# Substitutions in a minibinder against LptE

The target is the LPS-assembly lipoprotein LptE from Microbulbifer.

Target sequence: MKKILVRTLSALLAVSLISSCGWHLRGAPKNFPPGSELYITAEDPRSDIAEELTRLLRSGGIPMAETPALADYVLTIHKEEERRRTVAVNAKGRVAEYELITSALYSVADSNGRVLLNNAEADVYRALEWDDTETVSKGEEELLLREEMRRELISRIIDRLRRIDVSATLEERSY

Starting binder: SRRRDRYFRRWIERQFRQIRRYVRQGRGDDAYRVLQEIRRALKRNPFLRRYFYRNPEYYRLYYKYFMTYVDWQLQ

Co-folded model of the target and the binder:
């Protein structure tokens, strides 16, 4: 009795995982012709966000071009920014809370040079309580938050790519 | 082959020289047409494409001039 229930539960779980897999079900940009290839690059040569986006999208089944010359769409990361700003101080005038900000500006063009997104922005915000008597541990906490914020930033860029309408781009913008 | 690779190198370098000249002259549409000739040639010729893949410096040059054209479209 219990072994049969475990088998059926395992089968249902496996079906659920299969149903939720893949960029093709959730993340493909709307109205991209089937088999369209995307090339991603960043203007900052020190940045690795373009490589990370490329890996994630490729693993999700999105066709990725090896070179911009063969891409149907080119995504450019213009700027990445990590900021920390003071939003609260304690009674001694020392920082009690930071706001962490991660942002990216990016554009998408088709192979004809028509701009589909121009300087779109993705932003991620987090609060970080600060204690200047424990800066090593708070610094480590910030690093962990930054990694989470970076993953969310990438997810927001991917979500925005899904909403691109390639049929309504330059004519609407040139007005 | 080395002879074919030399021909591909000369052809590609000629295209980028022509693009550079058009860009210097402010002739964006002419530069764009040469970029499209590179793209079409890569699609039609698997040997040229394979040669192009071995030379990633061409990606940077293509991207640079492609974005120059995109920037003009935004003006």
């Amino acid at each position: 009795m219990k072994k049969i229930l475990v088998r059926t539960l395992s089968a249902l779980l496996a079906v659920s995982l299969i149903s939720s897999c893949g960029w093709h079900l959730r993340g493909a940009p709307k109205n991209f012709p089937p088999g369209s290839e995307l090339y991603i690059t960043a203007e900052d040569p020190r940045s690795d966000i373009a490589e990370e986006l490329t890996r994630l999208l490729r693993s999700g089944g999105i066709p990725m071009a090896e070179t911009p010359a063969l891409a149907d769409y080119v995504l450019t990361i213009h700027k990445e920014e990590e900021r920390r700003r003071t939003v609260a101080v304690n009674a001694k005038g020392r920082v009690a809370e930071y706001e962490l900000i991660t942002s990216a500006l990016y554009s998408v063009a088709d192979s004809n040079g028509r701009v589909l997104l121009n300087n779109a922005e993705a932003d991620v915000y987090r609060a970080l309580e600060w204690d200047d008597t424990e800066t090593v541990s708070k610094g480590e906490e910030e690093l962990l938050l930054r990694e989470e914020m970076r993953r969310e930033l990438i997810s927001r860029i991917i979500d925005r790519l899904r909403r691109i309408d390639v049929s309504a781009t330059l004519e609407e913008r040139s007005y | 082959s080395r002879r074919r690779d030399r021909y591909f190198r000369r052809w590609i370098e000629r295209q980028f020289r022509q693009i550079r000249r058009y860009v210097r002259q402010g002739r964006g549409d002419d530069a764009y047409r040469v970029l499209q000739e590179i793209r079409r040639a890569l699609k039609r010729n698997p040997f040229l494409r394979r040669y192009f893949y071995r030379n990633p410096e061409y990606y940077r040059l293509y991207y640079k001039y492609f974005m120059t054209y995109v920037d003009w479209q935004l003006q």

All structures and outcomes here are computed, so each verdict reflects a predicted interface, not a measured affinity.

## Design 1: R39L and F66S

In prediction, R39L with F66S seems to hurt binding severely. In the starting binder, the first template, Arg39 on helix 2 hydrogen-bonds to the backbone of target Ala69 and Ala71 and forms a salt bridge with Asp72. Binder Phe66 on helix 4 rests against target Val74, Ala109, Ser111 and Gly113. Leucine cannot make those polar bonds, serine lacks the ring, and the variant has no reliable placement. Either substitution could be responsible, and neither is kept.

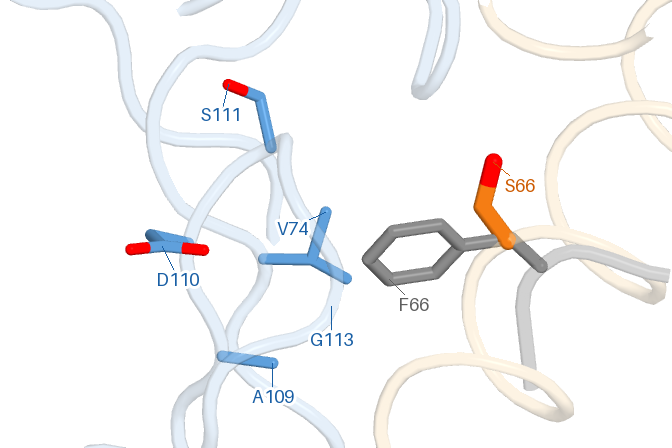
F66S laid onto the template's pose near target Val74, Ala109, Ser111 and Gly113, with the old side chain gray, the new one orange and target residues blue. The close-ups each come from a single predicted structure, whose polar contacts are dashed; a bond that most other predictions lack is treated as absent in the text.

## Design 2: L61N

The binder receives L61N, and the predicted outcome is a steep decline in binding. Binder Leu61, on helix 4, has no stable contact with the target, so lost contacts do not explain why the variant cannot be placed with confidence. The leucine may support the binder's own fold, a role poorly suited to polar, helix-disfavoring asparagine. The template stands.

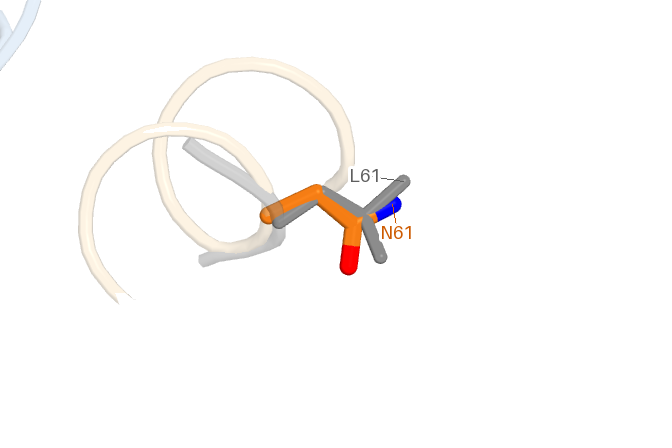
L61N laid onto the template's pose, with no target residue near enough to draw.

## Design 3: R39V and R49K

If R39V and R49K are built into the template, the target is expected to find it a far looser partner. Valine cannot reproduce the bonds from binder Arg39 to target Ala69, Ala71 and Asp72. Lysine keeps the charge of binder Arg49, which lies against target Leu70, and looks the milder change, but the two are not separated. No dependable complex emerges, and both are dropped.

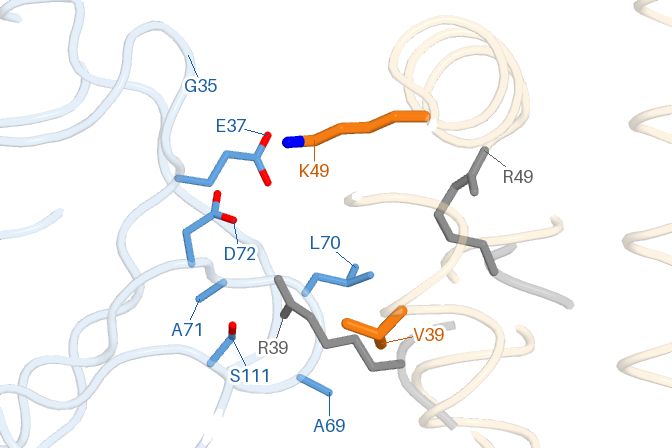
R39V and R49K with target Ala69, Leu70, Ala71 and Asp72.

## Design 4: Y53I

For predicted binding, Y53I is strongly beneficial. Binder Tyr53, on helix 3, touches target Glu66 and Leu70, whereas isoleucine touches only Glu66. Binder Tyr63 also loses its contact with target Pro68. These losses do not account for the gain; perhaps a compact aliphatic side chain simply fits here more easily. This design becomes the template.

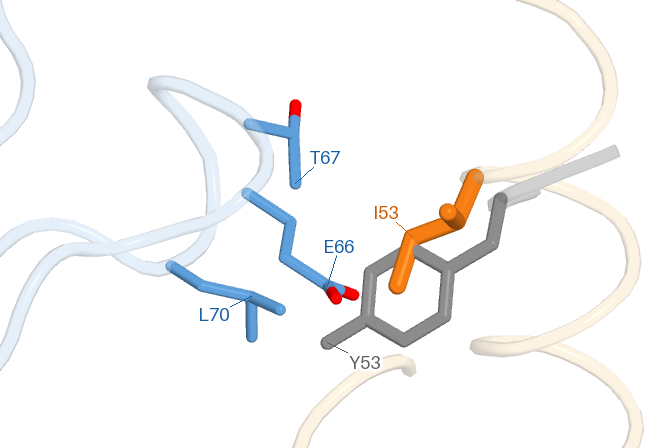
Y53I beside target Glu66, Thr67 and Leu70.

## Design 5: Y69A

For Y69A, the model expects binding to fall sharply. Binder Tyr69, on helix 4, lies against target loop residue Gly113, and alanine makes no lasting contact. Binder Tyr32 trades its hydrogen bond to target Asn112 for contact with Gly113, binder Arg39 gains target Ser111, and binder Tyr59 loses target Glu66. Glycine leaves the backbone exposed, and a broad ring probably covers it as a methyl group cannot. Tyr69 stays.

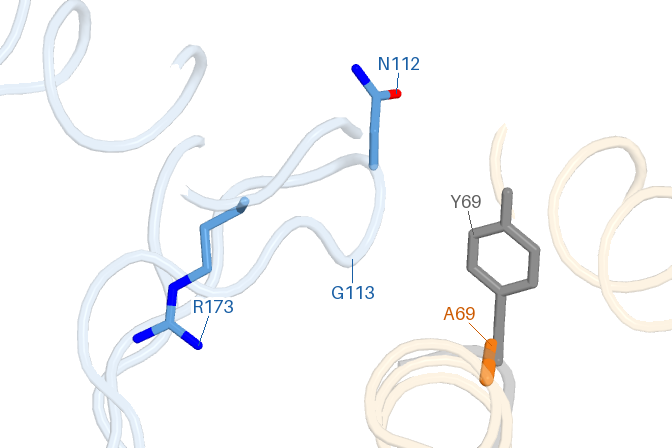
Y69A with target Asn112, Gly113 and Arg173.

## Design 6: Y32M and L74Q

Y32M with L74Q seems to help modelled binding. On binder helix 2, Met32 still leans on target Asn112 but lacks the tyrosine's hydrogen bond to it. At the end of helix 4, Gln74 keeps the leucine's contact with target Val115 and adds a hydrogen bond to Asn118. Binder Arg39 also picks up target Ser111. The new amide plausibly suits the polar loop, although neither substitution can be credited alone. Both join Y53I in the template.

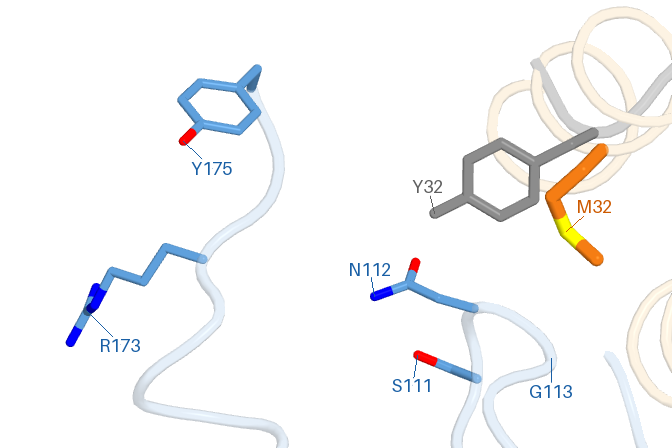
Y32M near target Ser111, Asn112 and Gly113.

## Design 7: Y59R and Q74R

Y59R and Q74R are introduced, and the computed outcome is essentially no change in binding. Binder Arg59 retains the tyrosine's contacts with target Thr67 and Pro68 and adds Tyr39. Binder Arg74 reaches beyond the glutamine, hydrogen-bonding to target His78, Ser107 and Asn119 as well as Asn118. Binder Tyr63 exchanges target Val74 for Pro68, and binder Val70 gains target Ala109. The cost of ordering and desolvating flexible arginines may cancel the added bonds. The template is unchanged.

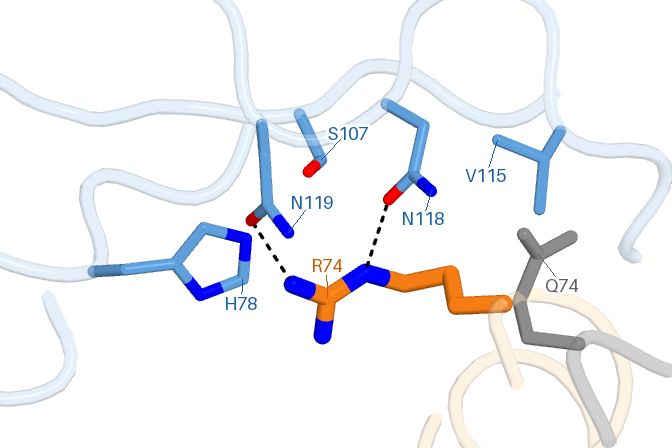
Q74R among target His78, Ser107, Val115, Asn118 and Asn119.

## Design 8: F66D

For binding to the target, F66D is predicted to be highly detrimental. The binder loses the ring that covers target Val74, Ala109, Ser111 and Gly113, and its position on the target becomes uncertain. Burying a carboxylate against this largely nonpolar patch is probably costly. This single substitution shows that position 66 matters in itself, and phenylalanine is retained.

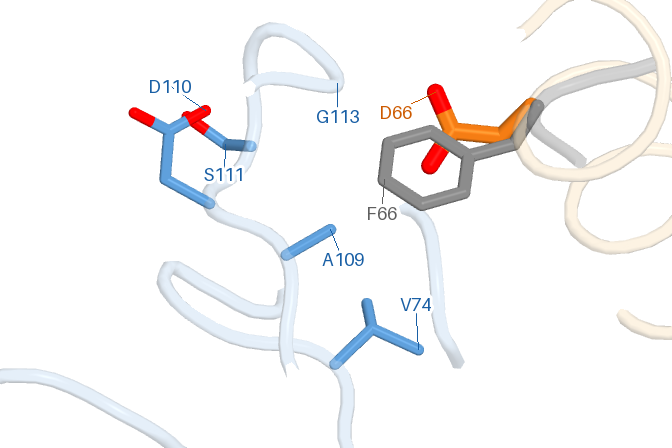
F66D laid onto the template's pose, with target Val74, Ala109, Asp110, Ser111 and Gly113.

## Design 9: Y62W and F66L

With Y62W and F66L, the binder is predicted to be a much looser partner. On helix 4, Trp62 meets target Pro68 and Ala69, as the tyrosine does. Binder Leu66, however, only grazes target Val74, Asp110, Ser111 and Gly113. This suggests that hydrophobicity without the ring's reach is insufficient, though the bulkier tryptophan may share the blame. Neither is kept.

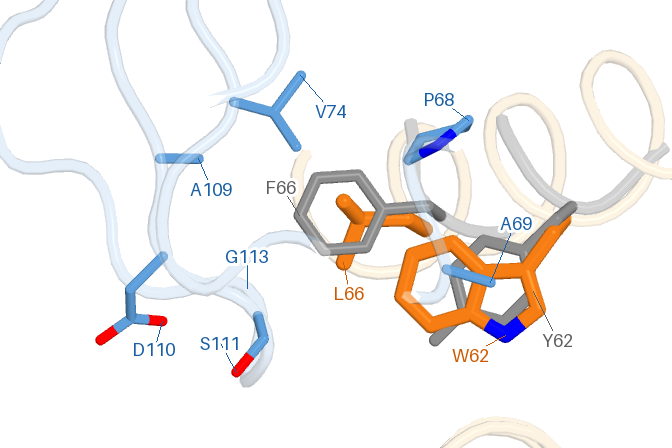
Y62W and F66L with target Pro68, Ala69, Val74, Ser111 and Gly113.

## Design 10: Y62M

For Y62M, the model expects a large drop in binding. Binder Tyr62 sits on Pro68 and Ala69 of a short target helix, while the methionine variant yields no trustworthy arrangement. Aromatic rings stack well on proline, and a flexible chain probably cannot supply that flat face. The template keeps Tyr62.

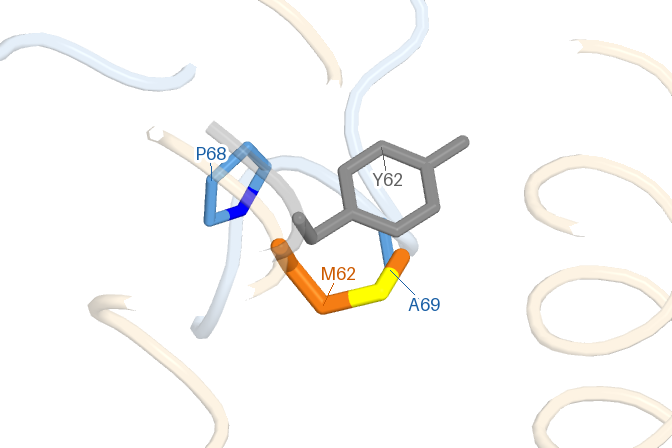
Y62M beside target Pro68 and Ala69.

## Design 11: F52N

F52N seems to matter little for predicted binding. Binder Phe52, on helix 3, contacts target Thr67 and Ala69, whereas asparagine merely brushes Thr67. Binder Tyr63 regains target Pro68. Either this compensates or the ring at 52 contributes little. The substitution is not carried forward.

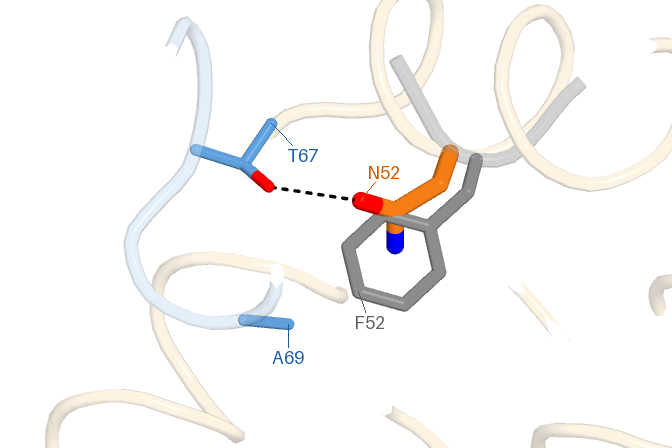
F52N near target Thr67 and Ala69.

## Design 12: Y63N and V70Q

The binder takes Y63N and V70Q, and the result is a large decline in computed binding. Binder Tyr63 lies on target strand residues Thr41 and Val74 and hydrogen-bonds to Thr76; asparagine instead bonds to Thr41 and touches Pro68. Binder Gln70 meets target Ala109 and Val115 where valine meets Gly113, and binder Gln74 shifts its packing from target Val115 to Asn118. Uncovering the strands is a plausible cause, but V70Q may contribute. Both are dropped.

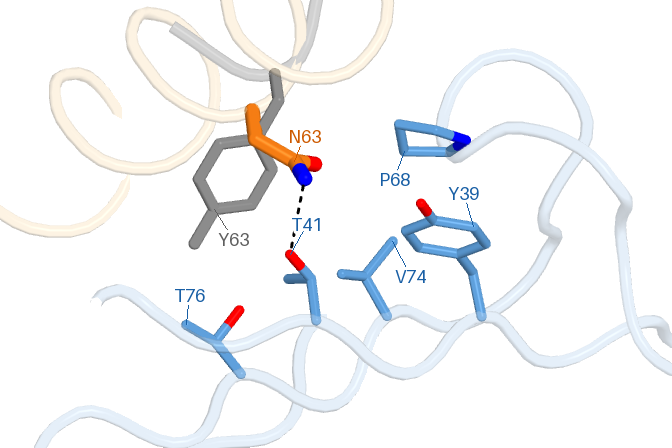
Y63N with target Thr41, Pro68, Val74 and Thr76.

## Design 13: R39W and Q74F

If R39W and Q74F are introduced, the target is expected to hold the binder far more loosely. Tryptophan lacks the charge with which binder Arg39 pairs with target Asp72, and phenylalanine cannot make the hydrogen bond from binder Gln74 to target Asn118. No convincing bound structure results. This echoes the other Arg39 replacements, though each comes with a second substitution. The template stands.

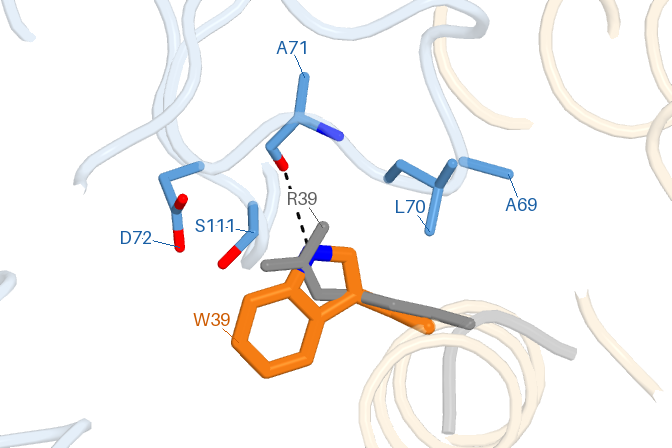
R39W with target Ala69, Leu70, Ala71, Asp72 and Ser111.

## Design 14: Y59G

For modelled binding, Y59G is beneficial. Binder Tyr59, on helix 4, presses against target Thr67 and Pro68, which glycine hardly reaches. Meanwhile binder Ile53 gains target Thr67, and binder Tyr63 gains target Pro68. Removing the side chain may let these neighbors settle closer, although the Pro68 contact also appears in designs that bring no gain. Y59G enters the template.

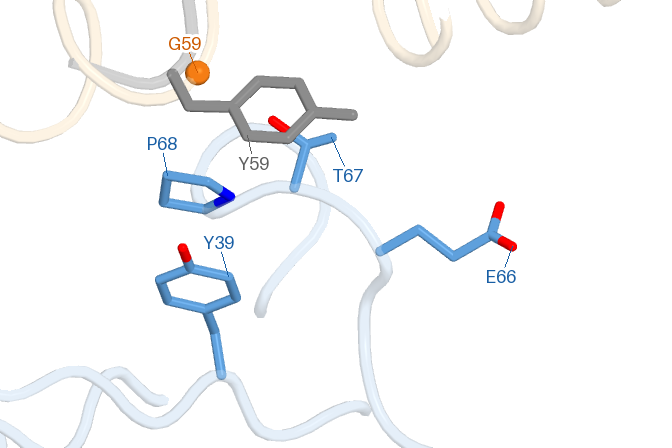
Y59G near target Tyr39, Glu66, Thr67 and Pro68.

## Design 15: Q36R and F66Y

For Q36R with F66Y, the model expects binding to hold about level. Binder Gln36, on helix 2, hydrogen-bonds to the backbone of target Ser111, while arginine only skims Asn112. Binder Tyr66 keeps a ring on target Val74, Ser111 and Gly113 and adds hydrogen bonds to the backbone of Ala109 and Asp110. A loss and a gain may cancel, or both substitutions may be neutral. Neither is adopted.

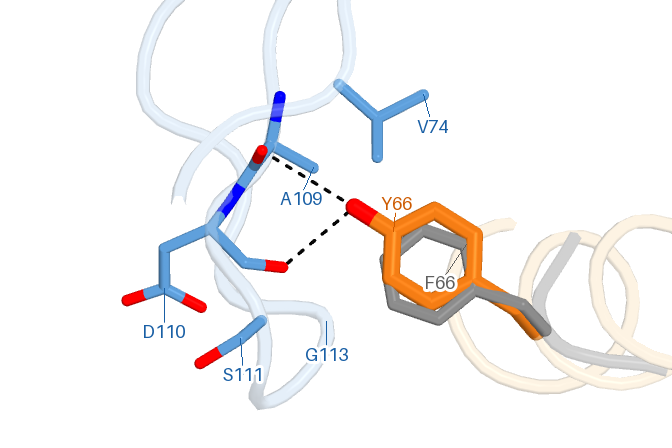
F66Y with target Val74, Ala109, Asp110, Ser111 and Gly113.

## Y32M, Y53I, Y59G and L74Q together

Design 14, with these four substitutions, is the best overall. Its interface is modelled with confidence, and its predicted binding is far better than the start's.

Final sequence: SRRRDRYFRRWIERQFRQIRRYVRQGRGDDAMRVLQEIRRALKRNPFLRRYFIRNPEYGRLYYKYFMTYVDWQQQ

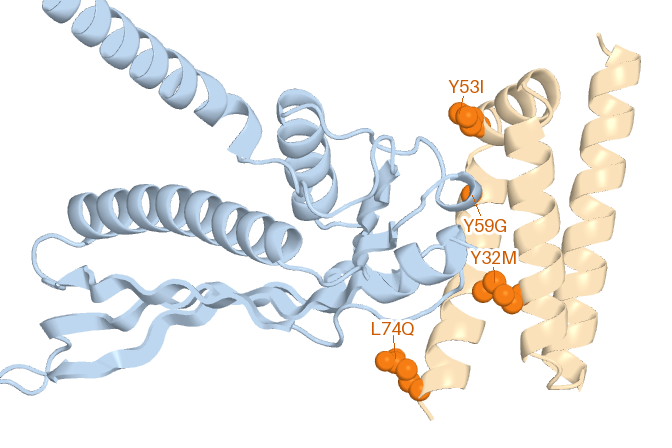
The final complex, with the target pale blue, the binder pale orange and side chains that differ from the start as orange spheres.

The predictions favor an aromatic face on binder helix 4: Tyr62 on target Pro68 and Ala69, phenylalanine or perhaps tyrosine at 66 over target Val74 and the Ser111 loop, and Tyr69 on target Gly113. Paired substitutions also point to keeping binder Tyr63 over the target strands and binder Arg39 against target Asp72 and the nearby backbone.

Around this core, the predictions prefer isoleucine at binder position 53 and glycine at 59 to tyrosine, and favor Met32 together with a hydrogen-bonding Gln74. They argue against small, charged or aliphatic replacements for the central rings, and against asparagine in place of binder Leu61, even though that leucine makes no steady contact. Extra hydrogen bonds alone do not guarantee better predicted binding.